# Side-chain changes in a minibinder against an ASY3-like coiled coil

A coiled-coil surface poses an awkward chemical problem: its nonpolar side chains lie in long strips among charged ones, so a binder has to cover the former without stranding the latter. Here the target is a meiosis-specific ASY3-like coiled-coil domain-containing protein from Pentapetalae, and the binder is a 71-residue miniprotein that engages it with two helices. All structures and outcomes below are model predictions, untested by experiment.

Target sequence: MPTTVKSSAKKRVSESEASKPEKLKRDAIEDDFDAALSDDIKGIVSALQLIREKAQKDGQKKNDETISSVASEIKSKLDELKTKIEKERQSLAKALSKSSKECENLLKNETAKFQSIYENFCKEKSEHLQALKETISKHEEEKERLFIRYEQLSKLQHFLHPFQ

Starting binder: MSDIIEELLKAIQEFEEFFQSSRASRKSAPGASRSDAAVVRLAMLDTVLEKADYIKDLIDLLEDGSSNSNS

Predicted complex (target, then binder):
Amino acid sequence: MPTTVKSSAKKRVSESEASKPEKLKRDAIEDDFDAALSDDIKGIVSALQLIREKAQKDGQKKNDETISSVASEIKSKLDELKTKIEKERQSLAKALSKSSKECENLLKNETAKFQSIYENFCKEKSEHLQALKETISKHEEEKERLFIRYEQLSKLQHFLHPFQ
Amino acid sequence: MSDIIEELLKAIQEFEEFFQSSRASRKSAPGASRSDAAVVRLAMLDTVLEKADYIKDLIDLLEDGSSNSNS
Repeated sequence: MPTTVKSSAKKRVSESEASKPEKLKRDAIEDDFDAALSDDIKGIVSALQLIREKAQKDGQKKNDETISSVASEIKSKLDELKTKIEKERQSLAKALSKSSKECENLLKNETAKFQSIYENFCKEKSEHLQALKETISKHEEEKERLFIRYEQLSKLQHFLHPFQ
Repeated sequence: MSDIIEELLKAIQEFEEFFQSSRASRKSAPGASRSDAAVVRLAMLDTVLEKADYIKDLIDLLEDGSSNSNS
């Protein structure tokens, strides 16, 4: 029977509860980022609709300065958006790589524990088999002693009653 | 010009649809592992970057078209 001498009193619930605050914090950060991104997208949509209206209504030449100004503003907003997204992407990729490395280390440690348990089991099995072999040998020795004694008594009885 | 403007509107509409679908999918799958959720979010952020680049390229074409087509 595997031992419970080394207490694994680490509460599984505690480990689960410890990870919940981190998950809730991550979800809140992602929700805030998504809300800001939605607002940025809406601003871009509005600017594009303005460009379409100007292009349709006033003809190309009359509105070139206005269209160029709005297009420049949209490009500036897109550059800001790209910077925010790239930063978030790199942060998330780094966290994922760290989590993957931690999982590999945990697997490596658990594999080492299993190997140690298996080696100890093989050792104990060998010791028990040897003890059983020794017990059988002692039993065979006692049987031999009893058989010798039985033969001695039989010969004595035969000597005393030869016609029997 | 009009072709570029229509392509811009199409691109941003696809962007909005992708973004809202991604948000809905995240909320409707609460049992997903944290690692799986992180992979999906990385893919979403990569897609947003690609769409932003495409929209920027279309705006550059709009500005060039406005300059070049007046000859």

Each variant is compared with the reference, meaning the best design so far, initially the starting binder.

## Asn70→Ser

Binder Asn70, near the C-terminus, makes no lasting contact with the target. Predicted affinity after the change stands level with that of the reference, which stays. Serine finds no steady partner either.

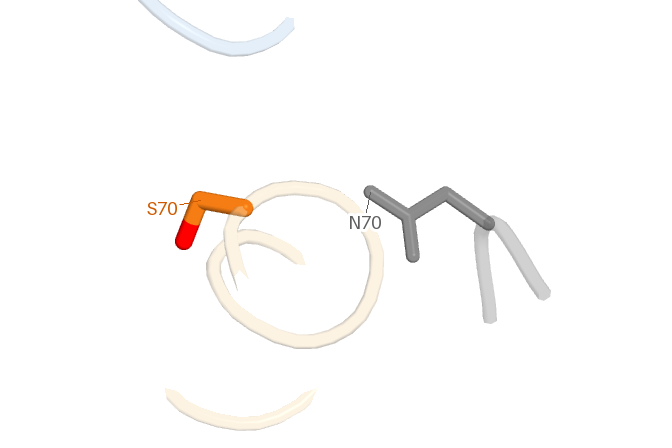
Asn70→Ser, with the old side chain gray and the new one orange; target residues are blue in close-ups, but none is near enough to appear here. Throughout, dashed lines are the polar contacts of just the one model drawn; a bond that most other predictions lack is treated as absent in the text.

## Leu49→Gln

Binder Leu49, in the second helix, rests against target Lys82 and Ile85. Glutamine is predicted to weaken binding and is dropped. It only grazes those residues and target Glu86 and Arg89. A polar amide is probably a poor cover for isoleucine and the hydrocarbon stem of lysine.

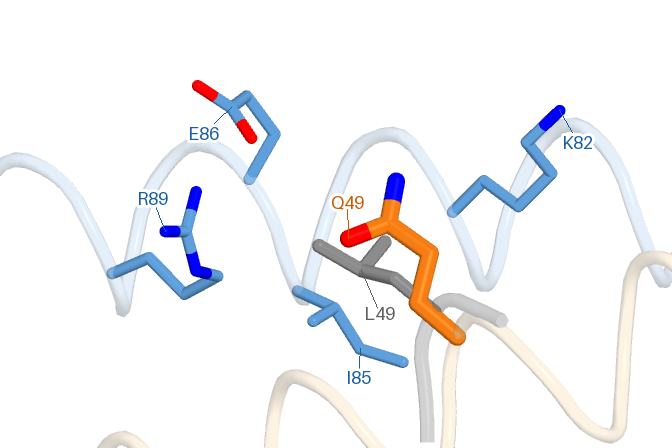
Leu49→Gln with target Lys82, Ile85, Glu86 and Arg89.

## Arg41→Trp

Binder Arg41, also in the second helix, forms salt bridges with target Glu30 and Asp34 and lies against target Leu92. In predicted binding, the reference beats this variant by a wide margin. No reliable bound arrangement emerges, so the new contacts are unknown. Losing the positive charge beside these carboxylates is a plausible cause.

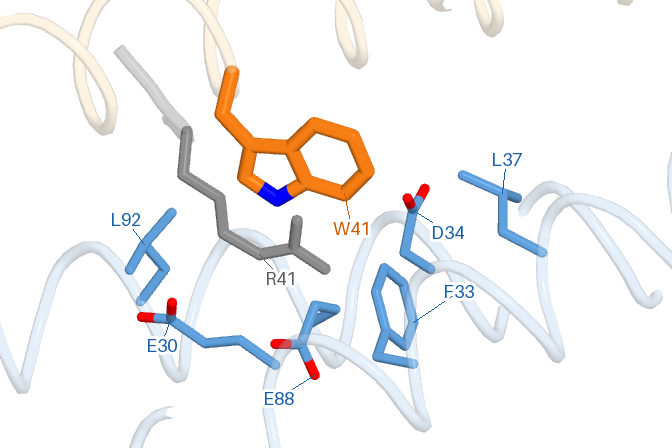
Arg41→Trp with target Glu30, Phe33, Asp34, Leu37, Glu88 and Leu92.

## Arg34→Met

Binder Arg34, early in the second helix, pairs with target Glu22. Applied to the reference, methionine is about neutral for computed binding and is not kept. It leans on target Lys23 and Arg26 instead, suggesting that the salt bridge is replaceable.

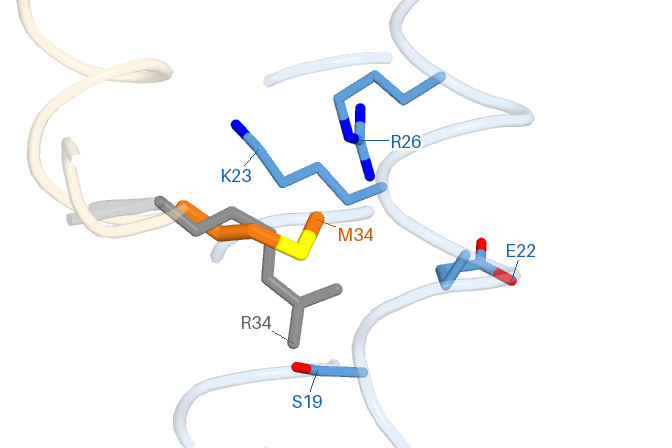
Arg34→Met with target Ser19, Glu22, Lys23 and Arg26.

## Arg41→Asn

This change puts a short amide where binder Arg41 reaches target Glu30, Asp34 and Leu92. The predicted effect on binding is strongly negative, and arginine stays. Again the complex cannot be placed with confidence. Asparagine can donate hydrogen bonds, but likely lacks the charge and reach needed here.

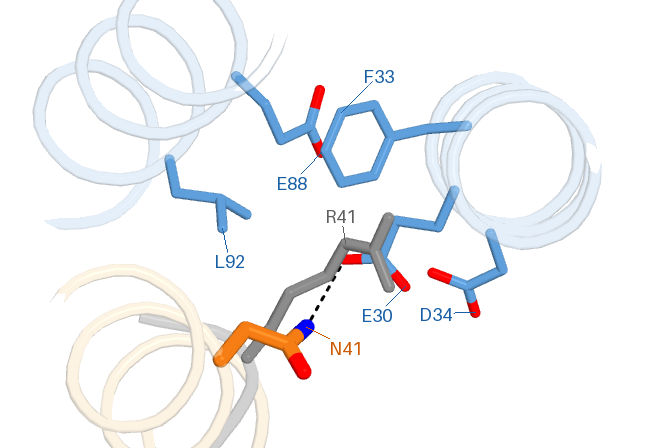
Arg41→Asn with target Glu30, Phe33, Asp34, Glu88 and Leu92.

## Leu62→Phe

Binder Leu62, late in the second helix, just brushes target Ile51. Carrying phenylalanine, the binder is expected to bind much like the reference, so leucine stays. The ring meets target Ile67, and the binder's first helix picks up nonpolar contacts, but these bring no clear benefit.

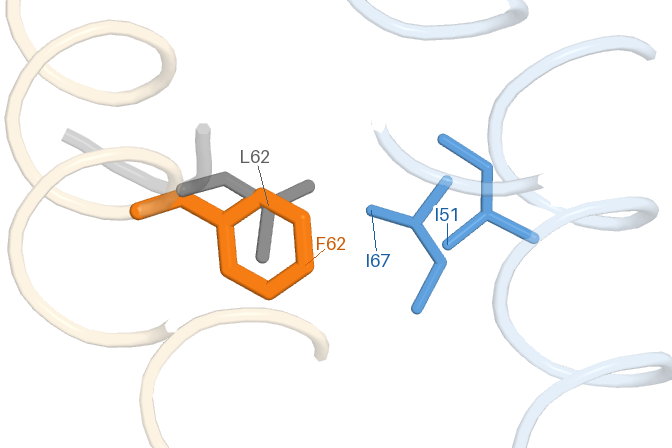
Leu62→Phe with target Ile51 and Ile67.

## Asn70→Asp

This change adds a negative charge at binder Asn70, which has no regular target partner. Modelled affinity stands level with that of the reference, and the change is set aside. Aspartate also stays unengaged, consistent with a position outside the interface.

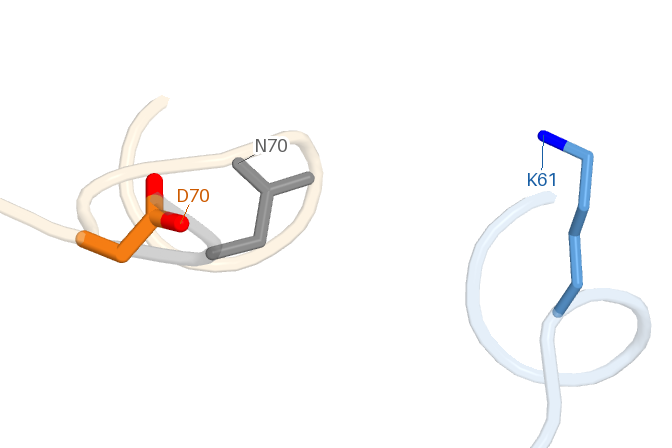
Asn70→Asp with target Lys61.

## Arg34→Glu

Here the charge is reversed on binder Arg34, the partner of target Glu22. The change has no appreciable effect on predicted binding and is not adopted. Glutamate forms a salt bridge with target Arg26 instead. With both charges available nearby, the target seems able to accommodate either sign.

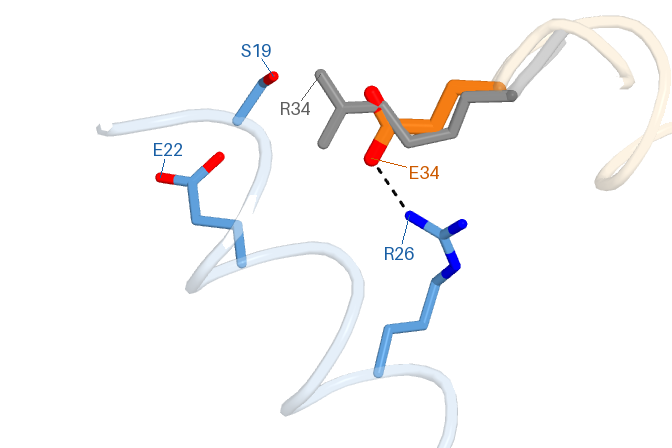
Arg34→Glu with target Ser19, Glu22 and Arg26.

## Val39→Ile

Binder Val39, in the second helix, sits at the fringe of target Leu96. Isoleucine against the reference is a tie in computed binding, so valine stays. The contact remains glancing, and one extra carbon apparently buries little more surface.

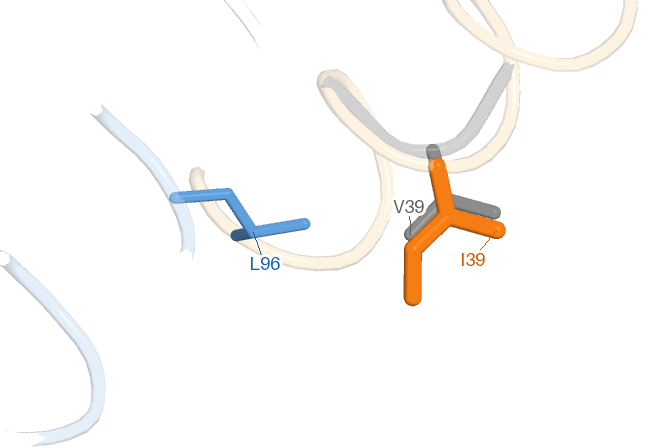
Val39→Ile with target Leu96.

## Arg41→Ser

A small hydroxyl side chain replaces binder Arg41, which bridges target Glu30 and Asp34 alongside Leu92. Applied to the reference, this heavily disfavors predicted binding and is discarded. No dependable complex results. Aromatic, amide and hydroxyl replacements fare alike, which points to a need for arginine's long, positively charged side chain.

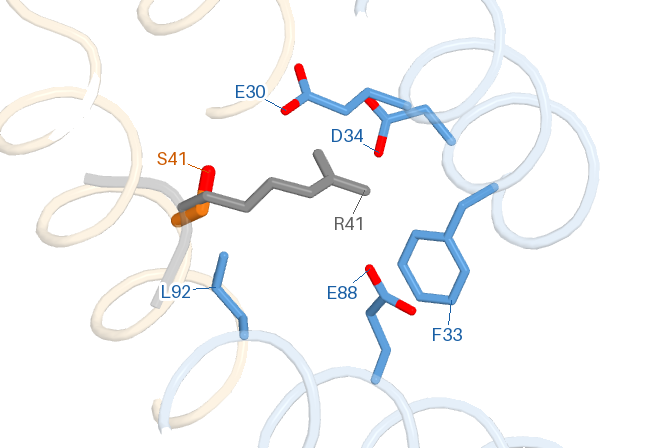
Arg41→Ser with target Glu30, Phe33, Asp34, Glu88 and Leu92.

## Asp53→Gln

Binder Asp53, midway along the second helix, lies against target Lys82 in a salt bridge. The effect of glutamine on predicted binding is positive, and this variant becomes the reference.

Gln53 hydrogen-bonds to the same lysine, while binder Leu9 gains contact with target Leu48. Glutamine may help because it keeps a polar partner for the lysine, costs less to desolvate and suits a helix better than aspartate.

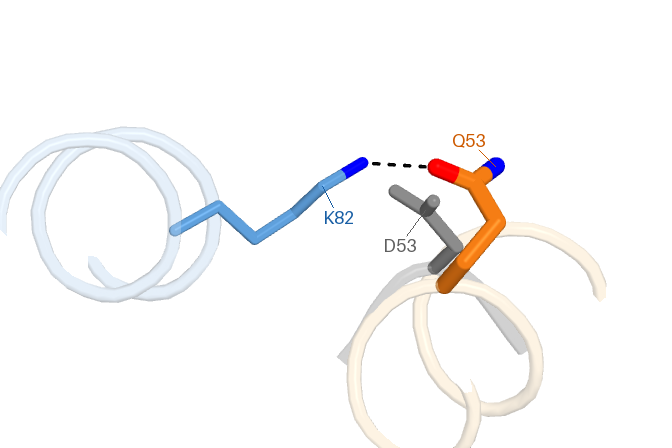
Asp53→Gln with target Lys82.

## Gln53→Phe

Binder Gln53 now holds target Lys82 by a hydrogen bond. Carrying phenylalanine there, the binder is predicted to bind far worse than the reference, so glutamine stays.

The ring touches the lysine but cannot replace that bond. Binder Ala52 also loses contact with the lysine, and binder Asp46 loses its close fit with target Arg89. The position seems to need a polar group.

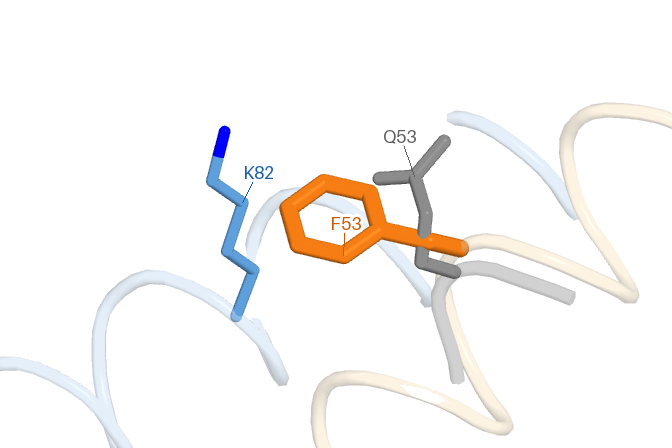
Gln53→Phe with target Lys82.

## Ala52→Gly

Next door, binder Ala52 sets its methyl group against target Lys82. Predicted affinity after the change stands below that of the reference, and alanine is retained. Glycine only skims target Leu78, and the hydrogen bond from binder Gln53 to target Lys82 disappears. Removing the methyl probably both reduces packing and loosens the helix.

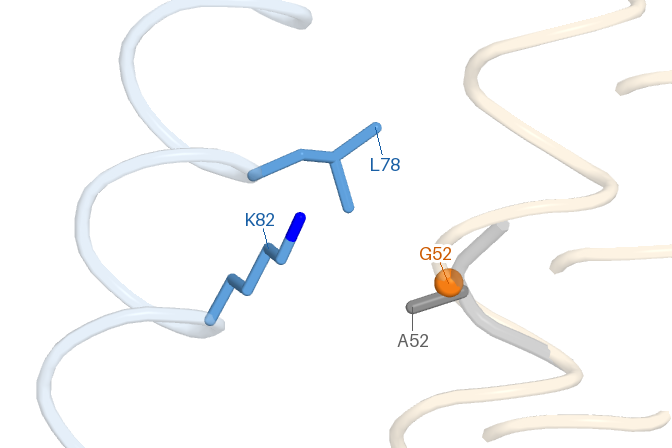
Ala52→Gly with target Leu78 and Lys82.

## Leu45→Val

Binder Leu45, a turn beyond Arg41, nestles among target Ile85, Glu88 and Arg89. Valine weakens modelled binding and is not kept. Of those partners it retains only Arg89, and new salt bridges elsewhere do not compensate. The shorter, β-branched side chain likely cannot span the patch.

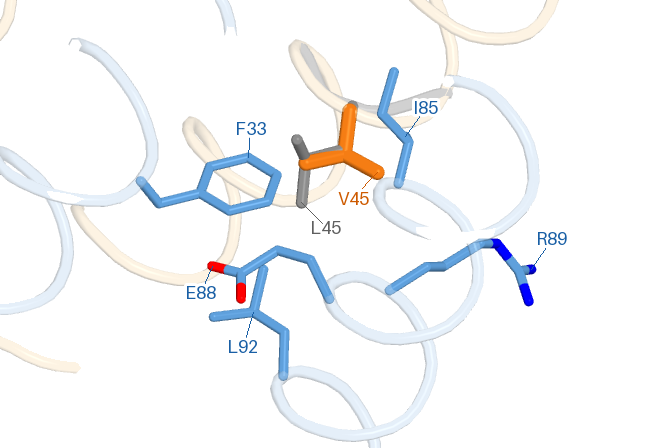
Leu45→Val with target Phe33, Ile85, Glu88, Arg89 and Leu92.

## Ala52→Leu

This change enlarges binder Ala52, whose methyl touches target Lys82. In predicted binding, the advantage goes to the variant, which becomes the reference with both Leu52 and Gln53.

Leucine keeps the same partner. Elsewhere, binder Arg26 gains a salt bridge to target Asp27, binder Glu63 hydrogen-bonds to the backbone of target Ser72, and binder Phe19 loses target Ile41. The order glycine, alanine, leucine suggests that nonpolar bulk helps, though the contacts alone do not establish why.

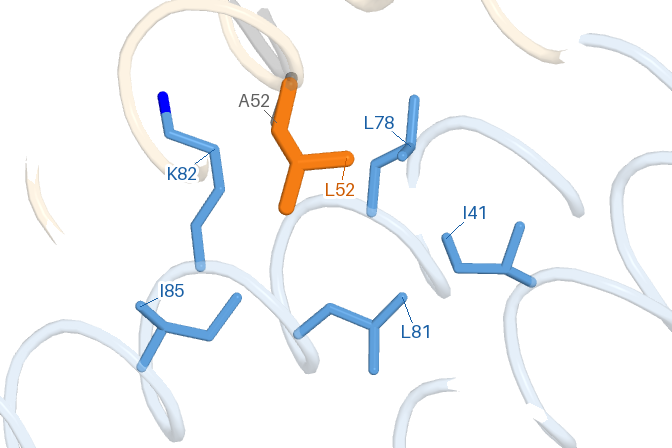
Ala52→Leu with target Ile41, Leu78, Leu81, Lys82 and Ile85.

## Ser66→Leu

Binder Ser66, toward the end of the second helix, hydrogen-bonds to the backbone of target Asp64. Applied to the reference, leucine favors predicted binding and is carried forward.

It gives up that bond and lies across target Asp64, Ile67 and Ser68, while binder Leu62 settles against target Ile51. Covering this surface is probably worth more than a hydrogen bond that water can also supply.

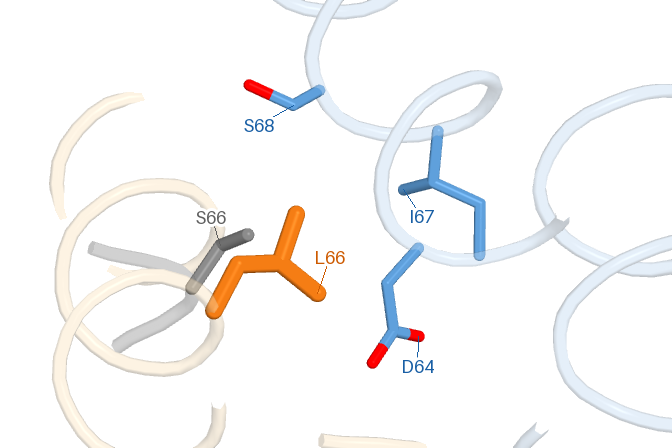
Ser66→Leu with target Asp64, Ile67 and Ser68.

## What this target wants from a binder

The best design combines Ala52→Leu, Asp53→Gln and Ser66→Leu. It is predicted to bind far better than the starting binder, with a confidently modelled interface.

Final binder: MSDIIEELLKAIQEFEEFFQSSRASRKSAPGASRSDAAVVRLAMLDTVLEKLQYIKDLIDLLEDGLSNSNS

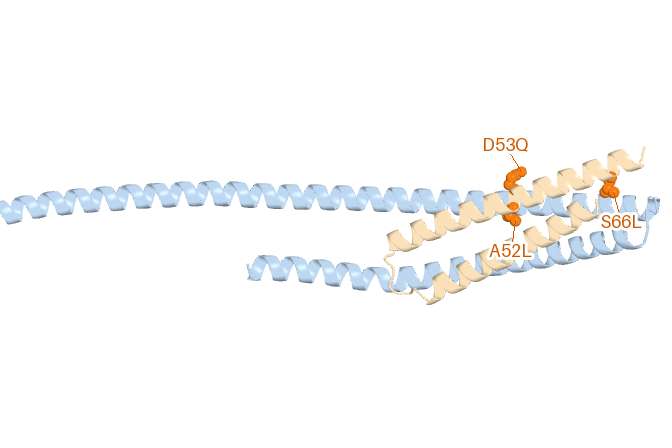
The final complex, with the target pale blue, the binder pale orange and the side chains that differ from the start as orange spheres.

Along the binder's second helix, the predictions favor arginine at 41 facing target Glu30 and Asp34, and leucines at 45 and 49 covering target Ile85. Target Lys82 is best served by a nonpolar leucine at binder position 52 beside a hydrogen-bonding glutamine at 53. Another leucine, at binder position 66, extends the contact over target Ile67.

In the first helix, binder Ile5, Leu8, Leu9, Ile12, Phe15 and Phe19 cover the target's nonpolar strip from Leu37 to Ile51, and binder Arg26 meets its acidic cluster. These positions are not varied, so their individual importance is unknown. Binder positions 34, 39, 62 and 70 tolerate the changes tried without a clear gain.

Above all, the predictions argue against neutral replacements for binder Arg41 and an aromatic ring at 53. They also disfavor shortening position 45, making 49 polar or putting glycine at 52.